# A nanobody against a bacterial DUF1971 protein

The starting design is a 123-residue nanobody with no reliably predicted seat on its target, a bacterial DUF1971 domain-containing protein. Nothing here is measured: structures and outcomes alike are computed.

Target sequence: MNSLPDHVQQYSTSPVFTEETVPKGLLKNHNTKSGVWGLICVSEGELEYTIEDKEVHILNPNKKGVVEPEIKHHIKPLGSVSFYIKFFK

Starting nanobody: QVQLQESGGGLVQAGSSLRLACAATGSITFSYSAGWYRQAPGKQRGMVAIIRGDGTTYYADSVKGRFTISRDNAKNTVYLQMNSLKPEDTATYYCHAIGSDSDGGGRYLGFYWGQGTQVTVSS

Computed backbone of the complex, before any changes:
């Protein structure tokens, strides 16, 4: 996965989600709008982050997930987890 | 432009009821997920209630049995009915929604916050 570009700025943050509160749309193949980057931040536990047909990453408090604009992806909680998403454009 | 607008906050006495509303404009729909969060001074914003696209609900333990989240898709509005209010419920209440623009199978998901409405409960 690519790193965040230096020129994007954070404009929003999701609430904290858990394995019980995660929106079901995030568990399915989806993407961000053109020009929008995401940063998946795990506070506790683990998430599986899949970039469709390319890469699978295990995210944890020491490893963030970078979501490029328009890239199809999804996440899957690996047991108990707490995470949030920062948005940049 | 897509916006969420909360209303219905105010100053009330303990034991009173209030009903908050969150109306969405533009392309936001509450079909995926919507919720209410609250933040008191010096505290972090915490979950109060959520309603998912399939209608399932989740509540914080501190509000179970007193608060009810509901959704009116025709009015594109989410409500929080707050009964038996306590001073501990004093906070700014924020609406959050996850909506999508149309696509085939890989939907764009937008994450939206309202500006907040103040609820103050005096003893």
């Amino acid at each position: 996965m690519n790193s965040l570009p230096d020129h994007v700025q954070q404009y929003s943050t999701s609430p904290v989600f858990t394995e019980e509160t995660v929106p079901k749309g995030l568990l399915k193949n989806h993407n961000t709008k053109s020009g929008v980057w995401g940063l998946i931040c795990v506070s506790e536990g683990e998430l599986e982050y899949t970039i469709e047909d390319k890469e699978v990453h295990i995210l944890n408090p020491n490893k963030k997930g970078v979501v490029e604009p328009e890239i199809k992806h999804h996440i899957k909680p690996l047991g108990s987890v707490s995470f949030y998403i920062k948005f940049f454009k | 432009q897509v916006q969420l607008q909360e209303s219905g906050g105010g100053l009330v006495q303990a034991g009173s009821s209030l009903r908050l509303a969150c109306a969405a404009t533009g392309s936001i729909t509450f079909s995926y997920s919507a919720g209410w969060y609250r933040q008191a001074p010096g505290k972090q914003r915490g979950m109060v209630a959520i309603i998912r696209g399939d209608g399932t609900t989740y509540y914080a333990d501190s509000v179970k049995g007193r608060f009810t989240i509901s959704r009116d898709n025709a009015k594109n509005t989410v409500y929080l009915q707050m009964n038996s209010l306590k001073p501990e419920d004093t906070a700014t209440y924020y609406c959050h929604a996850i909506g999508s623009d149309s696509d085939g199978g890989g939907r764009y998901l937008g994450f939206y916050w309202g500006q907040g409405t103040q609820v103050t409960v005096s003893s």

Numbering runs sequentially along each chain rather than by an antibody scheme. Every edit is in the binder, and each variant is built on and compared with the best design so far, the template.

## The CDR3 loop

If Phe111Met were made, binding would probably be compromised. A flexible thioether replaces an aromatic ring, but neither design has a dependable pose, so contacts cannot explain the loss.

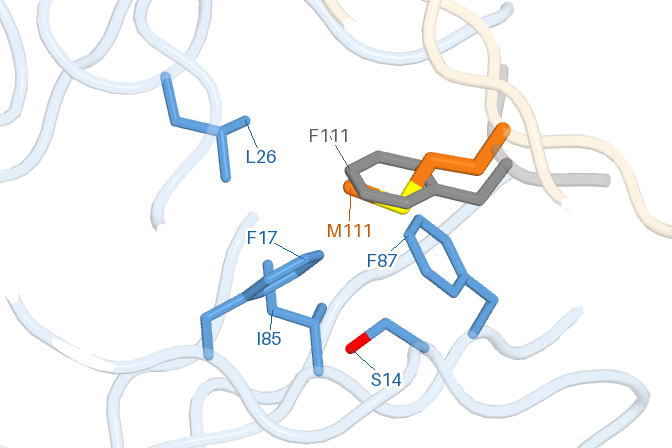
Phe111Met, with the old side chain gray, the new one orange, and target Ser14, Phe17, Leu26, Ile85 and Phe87 blue. Here and below, any dashes link polar atoms that lie close in one sampled model; a bond that most other predictions lack is treated as absent in the text.

The binder bearing Tyr108Ser and Phe111Ile is predicted to stick worse than the template. CDR3 gives up two aromatic rings at once, and with the complex still undefined, neither edit can be singled out.

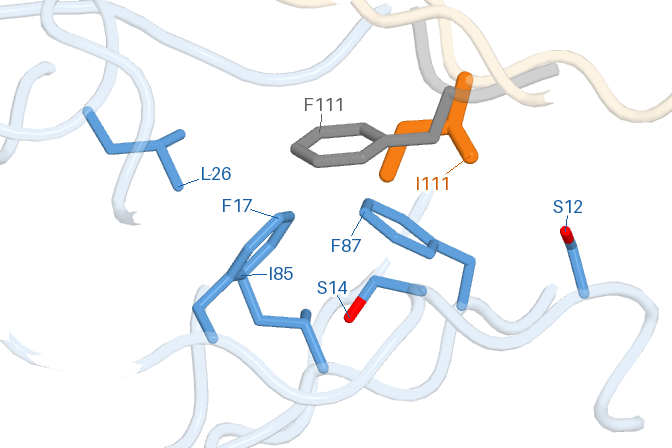
Phe111Ile beside target Phe17, Leu26, Ile85 and Phe87.

## CDR2 and the target's Thr21 and Lys24

When introduced together, Gly53Asp and Tyr58Phe improve predicted binding, and this variant becomes the template. A well-defined pose appears, with binder Asp53 against target Lys24 and binder Phe58 against target Thr21. A carboxylate suits the neighborhood of a lysine, and a phenyl ring can cover a threonine's methyl group, so either edit could be responsible.

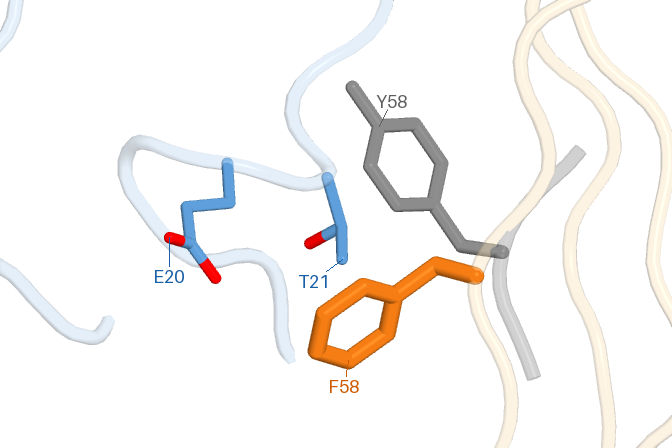
Tyr58Phe with target Glu20 and Thr21.

Think of Arg52Pro with Asp53Phe as a large downgrade to predicted binding. In the template, binder Arg52 hydrogen-bonds to the backbone of target Glu20 and leans on Thr21, though its positive charge lies close to target Lys24. The variant cannot be placed reliably. Proline cannot supply that bond and may distort CDR2, while phenylalanine removes the acid beside the lysine.

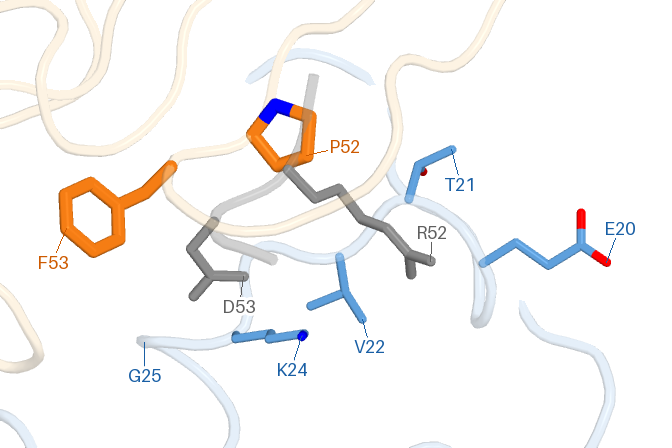
Arg52Pro and Asp53Phe with target Glu20, Thr21, Val22, Lys24 and Gly25.

With Asp53Tyr and Phe58Leu, the modelled grip on the target is far looser than before. The side chains that meet target Lys24 and Thr21 both change, and the pose becomes uncertain. The cause could be a bulky neutral ring at binder position 53, the lost flat face at 58, or both.

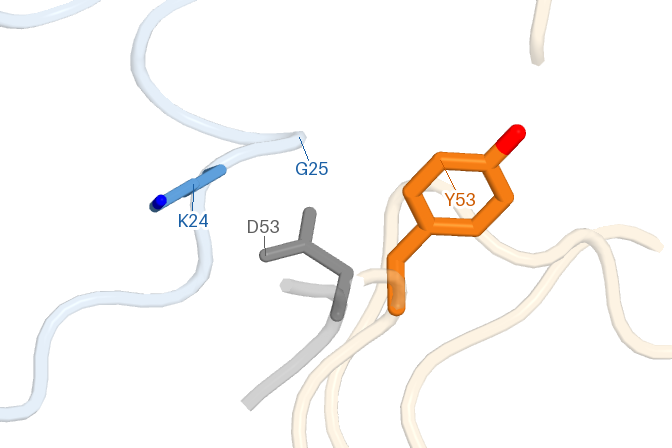
Asp53Tyr with target Lys24 and Gly25.

If Asp53Ala and Leu109Lys were made, binding would probably be badly compromised. Alanine drops the charge next to target Lys24, and lysine puts a charge where the binder's Leu109, in CDR3, rests on target His30. No settled pose remains, and the two effects cannot be separated.

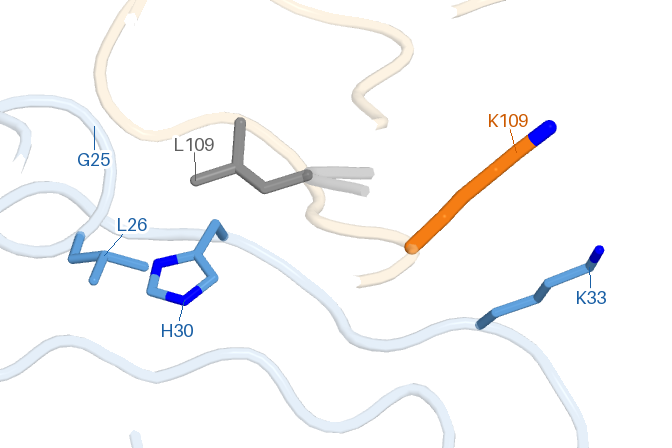
Leu109Lys laid onto the earlier design's pose, with target Gly25, Leu26, His30 and Lys33.

## The CDR3 rings and the CDR2 acids

The binder bearing Gly106Phe is predicted to stick far better than the template, and replaces it. Glycine makes no lasting contact here, whereas the phenylalanine lies against target Asn31 and Glu70. Both are polar, but a broad ring can plausibly cover their methylene groups and flat ends. Over in CDR2, binder Arg52 also gains a hydrogen bond to the backbone of target Val22.

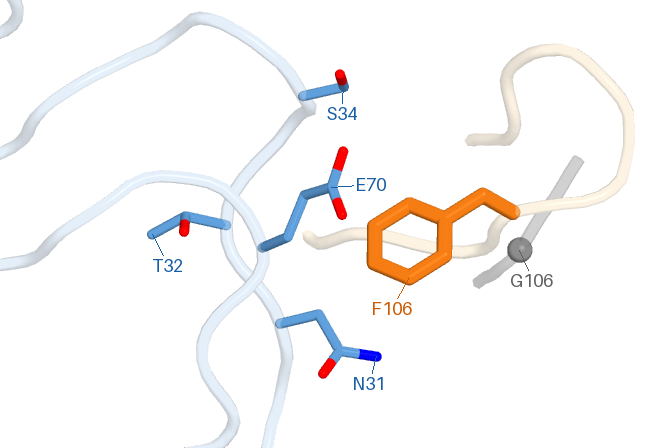
Gly106Phe with target Asn31, Thr32, Ser34 and Glu70.

When introduced into this template, Phe111Met severely impairs predicted binding. We can now see what the ring does: binder Phe111 nestles among target Ser14, Phe17, Leu26, Ile85 and Phe87, a largely hydrophobic patch. With methionine the pose is no longer dependable, which suggests that the patch needs the ring's shape and rigidity as well as its nonpolar surface.

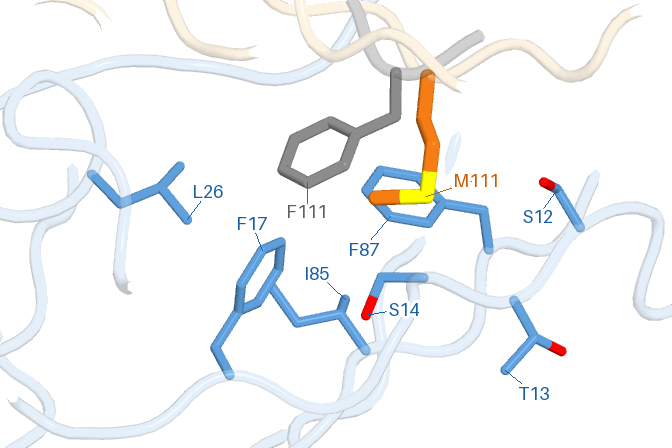
Phe111Met among target Ser14, Phe17, Leu26, Ile85 and Phe87.

Think of Asp54Asn as a major downgrade to computed binding. Binder Asp54 lies against target Lys24 and forms a salt bridge with it, and the asparagine variant finds no clear seat. Since the amide is nearly the same size as the acid, the negative charge is probably what matters.

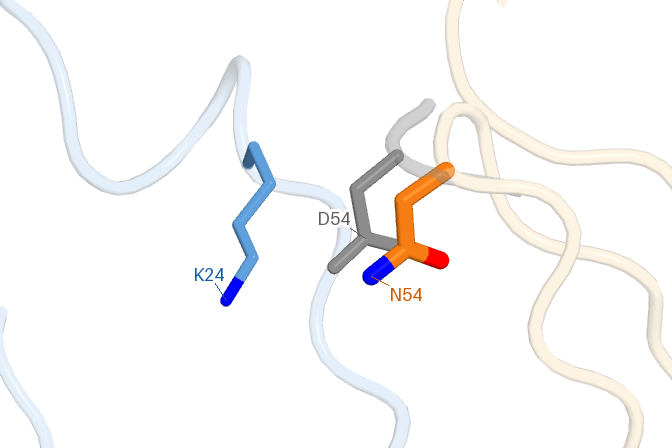
Asp54Asn with target Lys24.

With Phe106Leu and Phe111Ser, the predicted grip is much looser than before. Binder Leu106 loses the ring's contacts with target Asn31 and Glu70. Binder Ser111 hydrogen-bonds to target Ser12 but retains only Phe87 from the hydrophobic patch. Elsewhere, binder Tyr32 and Asp53 reach target Pro23, and binder His96 reaches target Ser14, apparently too little to make up for two rings.

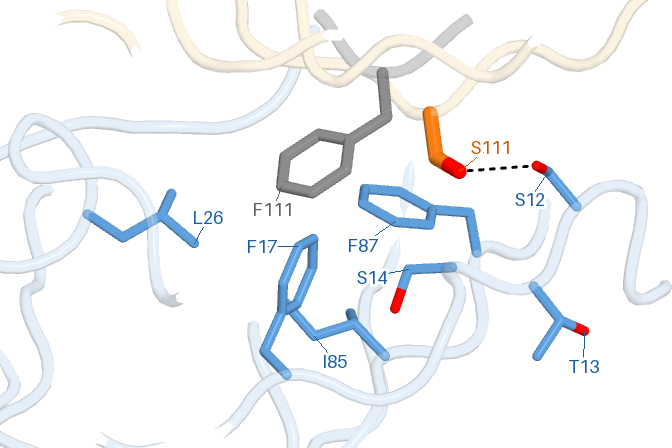
Phe111Ser with target Ser12, Phe17, Leu26, Ile85 and Phe87.

If Asp53Ser and Phe106Ile were made, binding would probably suffer. In this template, binder Asp53 hydrogen-bonds to the backbone of target Lys24 and Gly25, at the start of a short helix, where an acid is often well placed. Serine only grazes that lysine, and isoleucine hardly reaches target Asn31. Binder Arg52 and Asp54 also lose contacts, so CDR2 seems to loosen, although binder Leu109 now touches target Gly25.

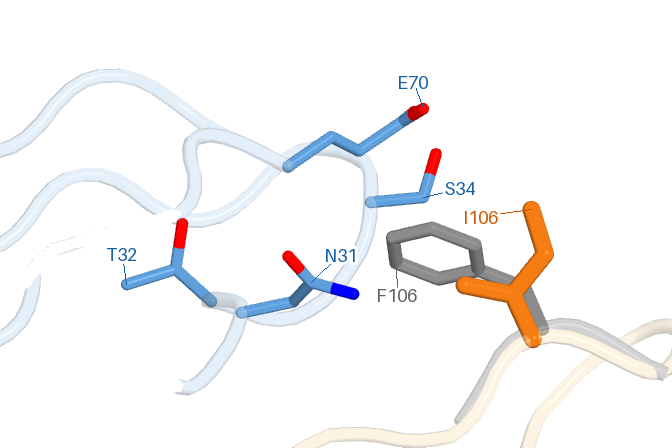
Phe106Ile with target Asn31, Thr32, Ser34 and Glu70.

## CDR1 and the neighboring loops

The binder bearing Tyr32Ser and Ser33Asp is expected to stick worse than the template. Binder Tyr32 lies over target Gly25, which serine no longer reaches, while position 33 stays against target Pro23. Binder Asp53 loses its hold on target Lys24, suggesting that the disturbance spreads to CDR2, even though binder Arg52 no longer crowds that lysine's charge.

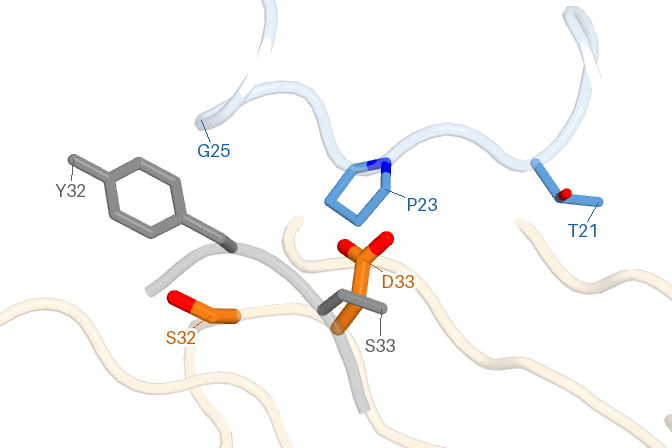
Tyr32Ser and Ser33Asp with target Thr21, Pro23 and Gly25.

When introduced alone, Asp53Glu has essentially no effect on predicted binding, and the template keeps aspartate. Glutamate still touches target Lys24 and hydrogen-bonds to the backbone there and at Gly25, although binder Arg52 slips off target Thr21. The site seems to tolerate an extra methylene when the carboxylate is preserved.

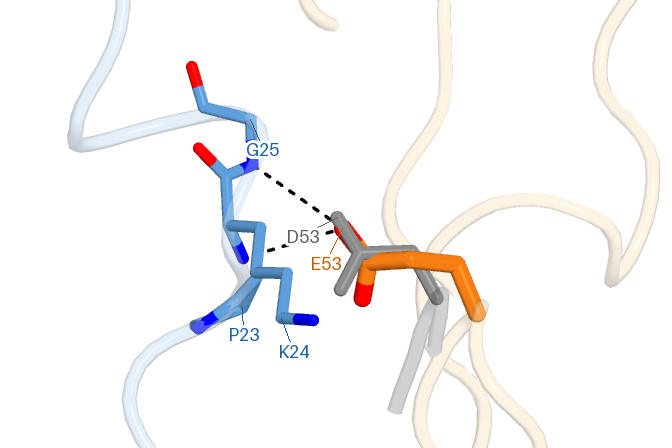
Asp53Glu with target Pro23, Lys24 and Gly25.

Think of Phe106Leu with Tyr108Asp as a steep downgrade to modelled binding. Leucine merely brushes target Asn31 and misses Glu70. Binder Tyr108 spans target Asn31 and Lys33, whereas aspartate keeps only the lysine, with no salt bridge. Binder Leu109 also leaves target Leu26. The smaller side chains probably cover too little of this surface.

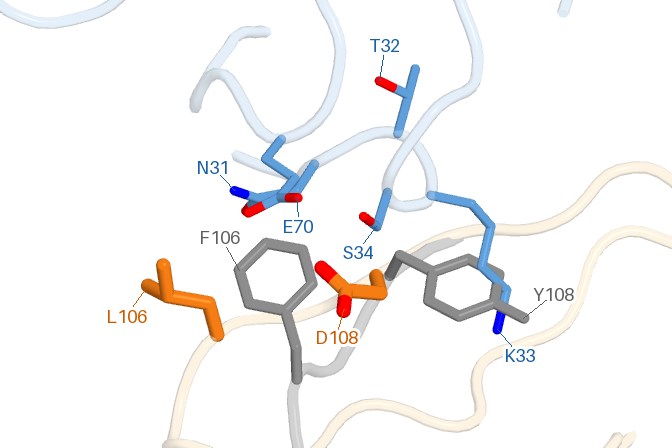
Phe106Leu and Tyr108Asp with target Asn31, Thr32, Lys33, Ser34 and Glu70.

The Ser33Asn variant's predicted grip is far looser than before. Binder Ser33 sits against target Pro23, and with asparagine the complex is poorly defined. Space may be tight, but the similarly sized aspartate keeps that contact when paired with Tyr32Ser, so bulk alone does not explain the result.

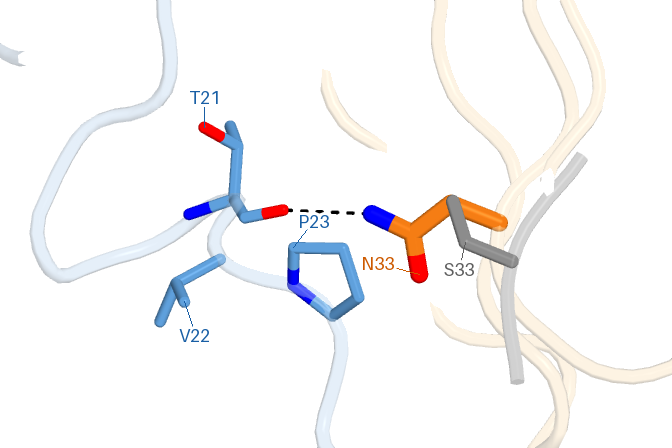
Ser33Asn with target Thr21, Val22 and Pro23.

## Around the target's Pro23 and Lys24

If Asp54Lys were made, binding would probably be severely weakened. The salt bridge to target Lys24 disappears, and the new lysine finds no stable partner, presumably because like charges repel. Binder Asp53 also loses its hydrogen bonds to the target backbone, and binder Arg52 leaves target Thr21.

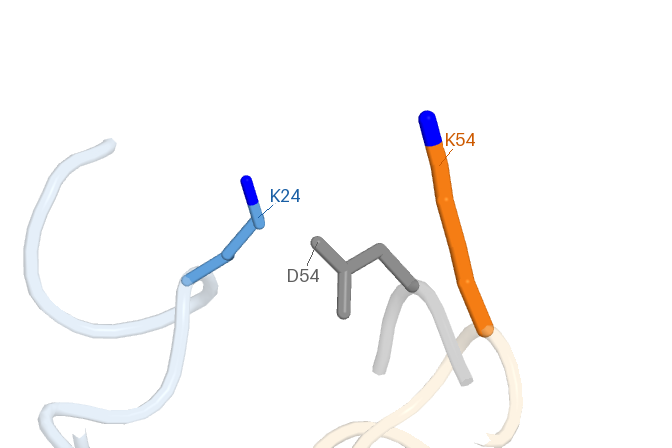
Asp54Lys with target Lys24.

The binder bearing Arg52Leu and Ile98Val is predicted to stick better than the template, and both edits are kept. Leucine stays against target Thr21, giving up arginine's hydrogen bonds to the backbone of target Glu20 and Val22 but removing a positive charge near target Lys24. Binder Asp53 trades its own bonds to the target backbone for a salt bridge with that lysine. In CDR3, Val98 meets target Pro23, where isoleucine met target Phe17. Relief of repulsion is a plausible explanation, but neither edit is tested alone.

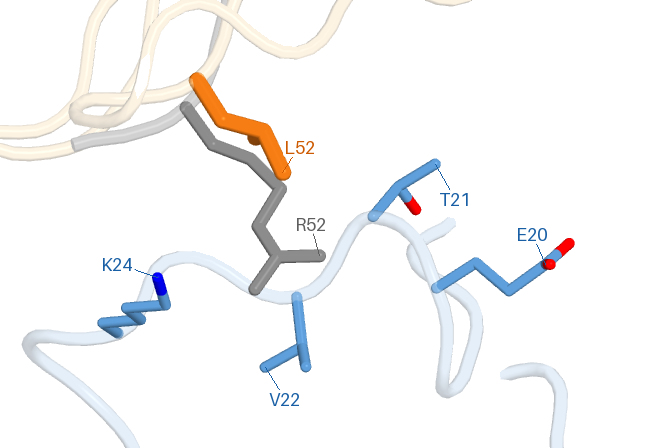
Arg52Leu with target Glu20, Thr21, Val22 and Lys24.

## The whole interface

The best design overall carries Arg52Leu, Gly53Asp, Tyr58Phe, Ile98Val and Gly106Phe. It has a well-defined modelled interface and is predicted to bind far better than the starting nanobody.

Final sequence: QVQLQESGGGLVQAGSSLRLACAATGSITFSYSAGWYRQAPGKQRGMVAIILDDGTTFYADSVKGRFTISRDNAKNTVYLQMNSLKPEDTATYYCHAVGSDSDGGFRYLGFYWGQGTQVTVSS

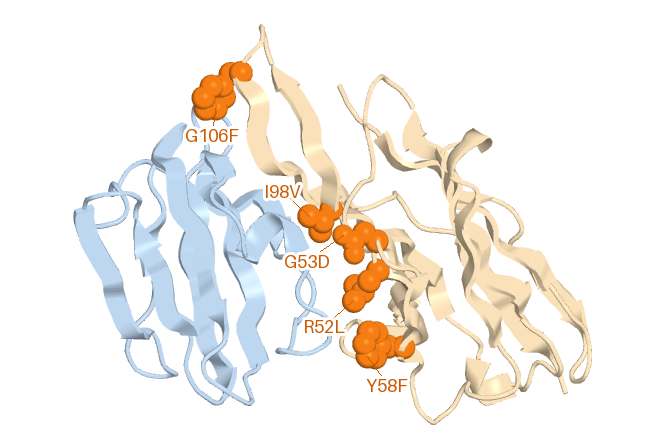
The final complex, with the target pale blue, the binder pale orange and the side chains that differ from the start as orange spheres.

The predictions favor aromatic side chains along the binder's CDR3: Phe111 in the patch formed by target Phe17, Leu26, Ile85 and Phe87, and Phe106 against target Asn31 and Glu70. Between them, binder Tyr108 covers target Asn31 through Lys33, while binder Leu109 touches target Gly25, Leu26 and His30 and pairs its backbone with that of target Asn31. Positions 108 and 109 are only edited alongside others, so their individual weight is less certain.

Around target Lys24, they favor acids. Binder Asp53 and Asp54 both form salt bridges to it, and glutamate serves about as well at 53 in the template where it is tried. Nonpolar binder residues Ile50, Leu52 and Phe58 surround target Thr21, and binder Tyr32, Ser33 and Val98 enclose target Pro23. The binder's unedited Tyr37, His96 and Trp113 complete the interface at target Pro15.

The predictions argue against trading the CDR3 rings for aliphatic or small polar side chains, neutralizing or reversing the CDR2 acids, and putting asparagine at binder position 33. More tentatively, they favor keeping positive charge away from target Lys24, even at the price of hydrogen bonds.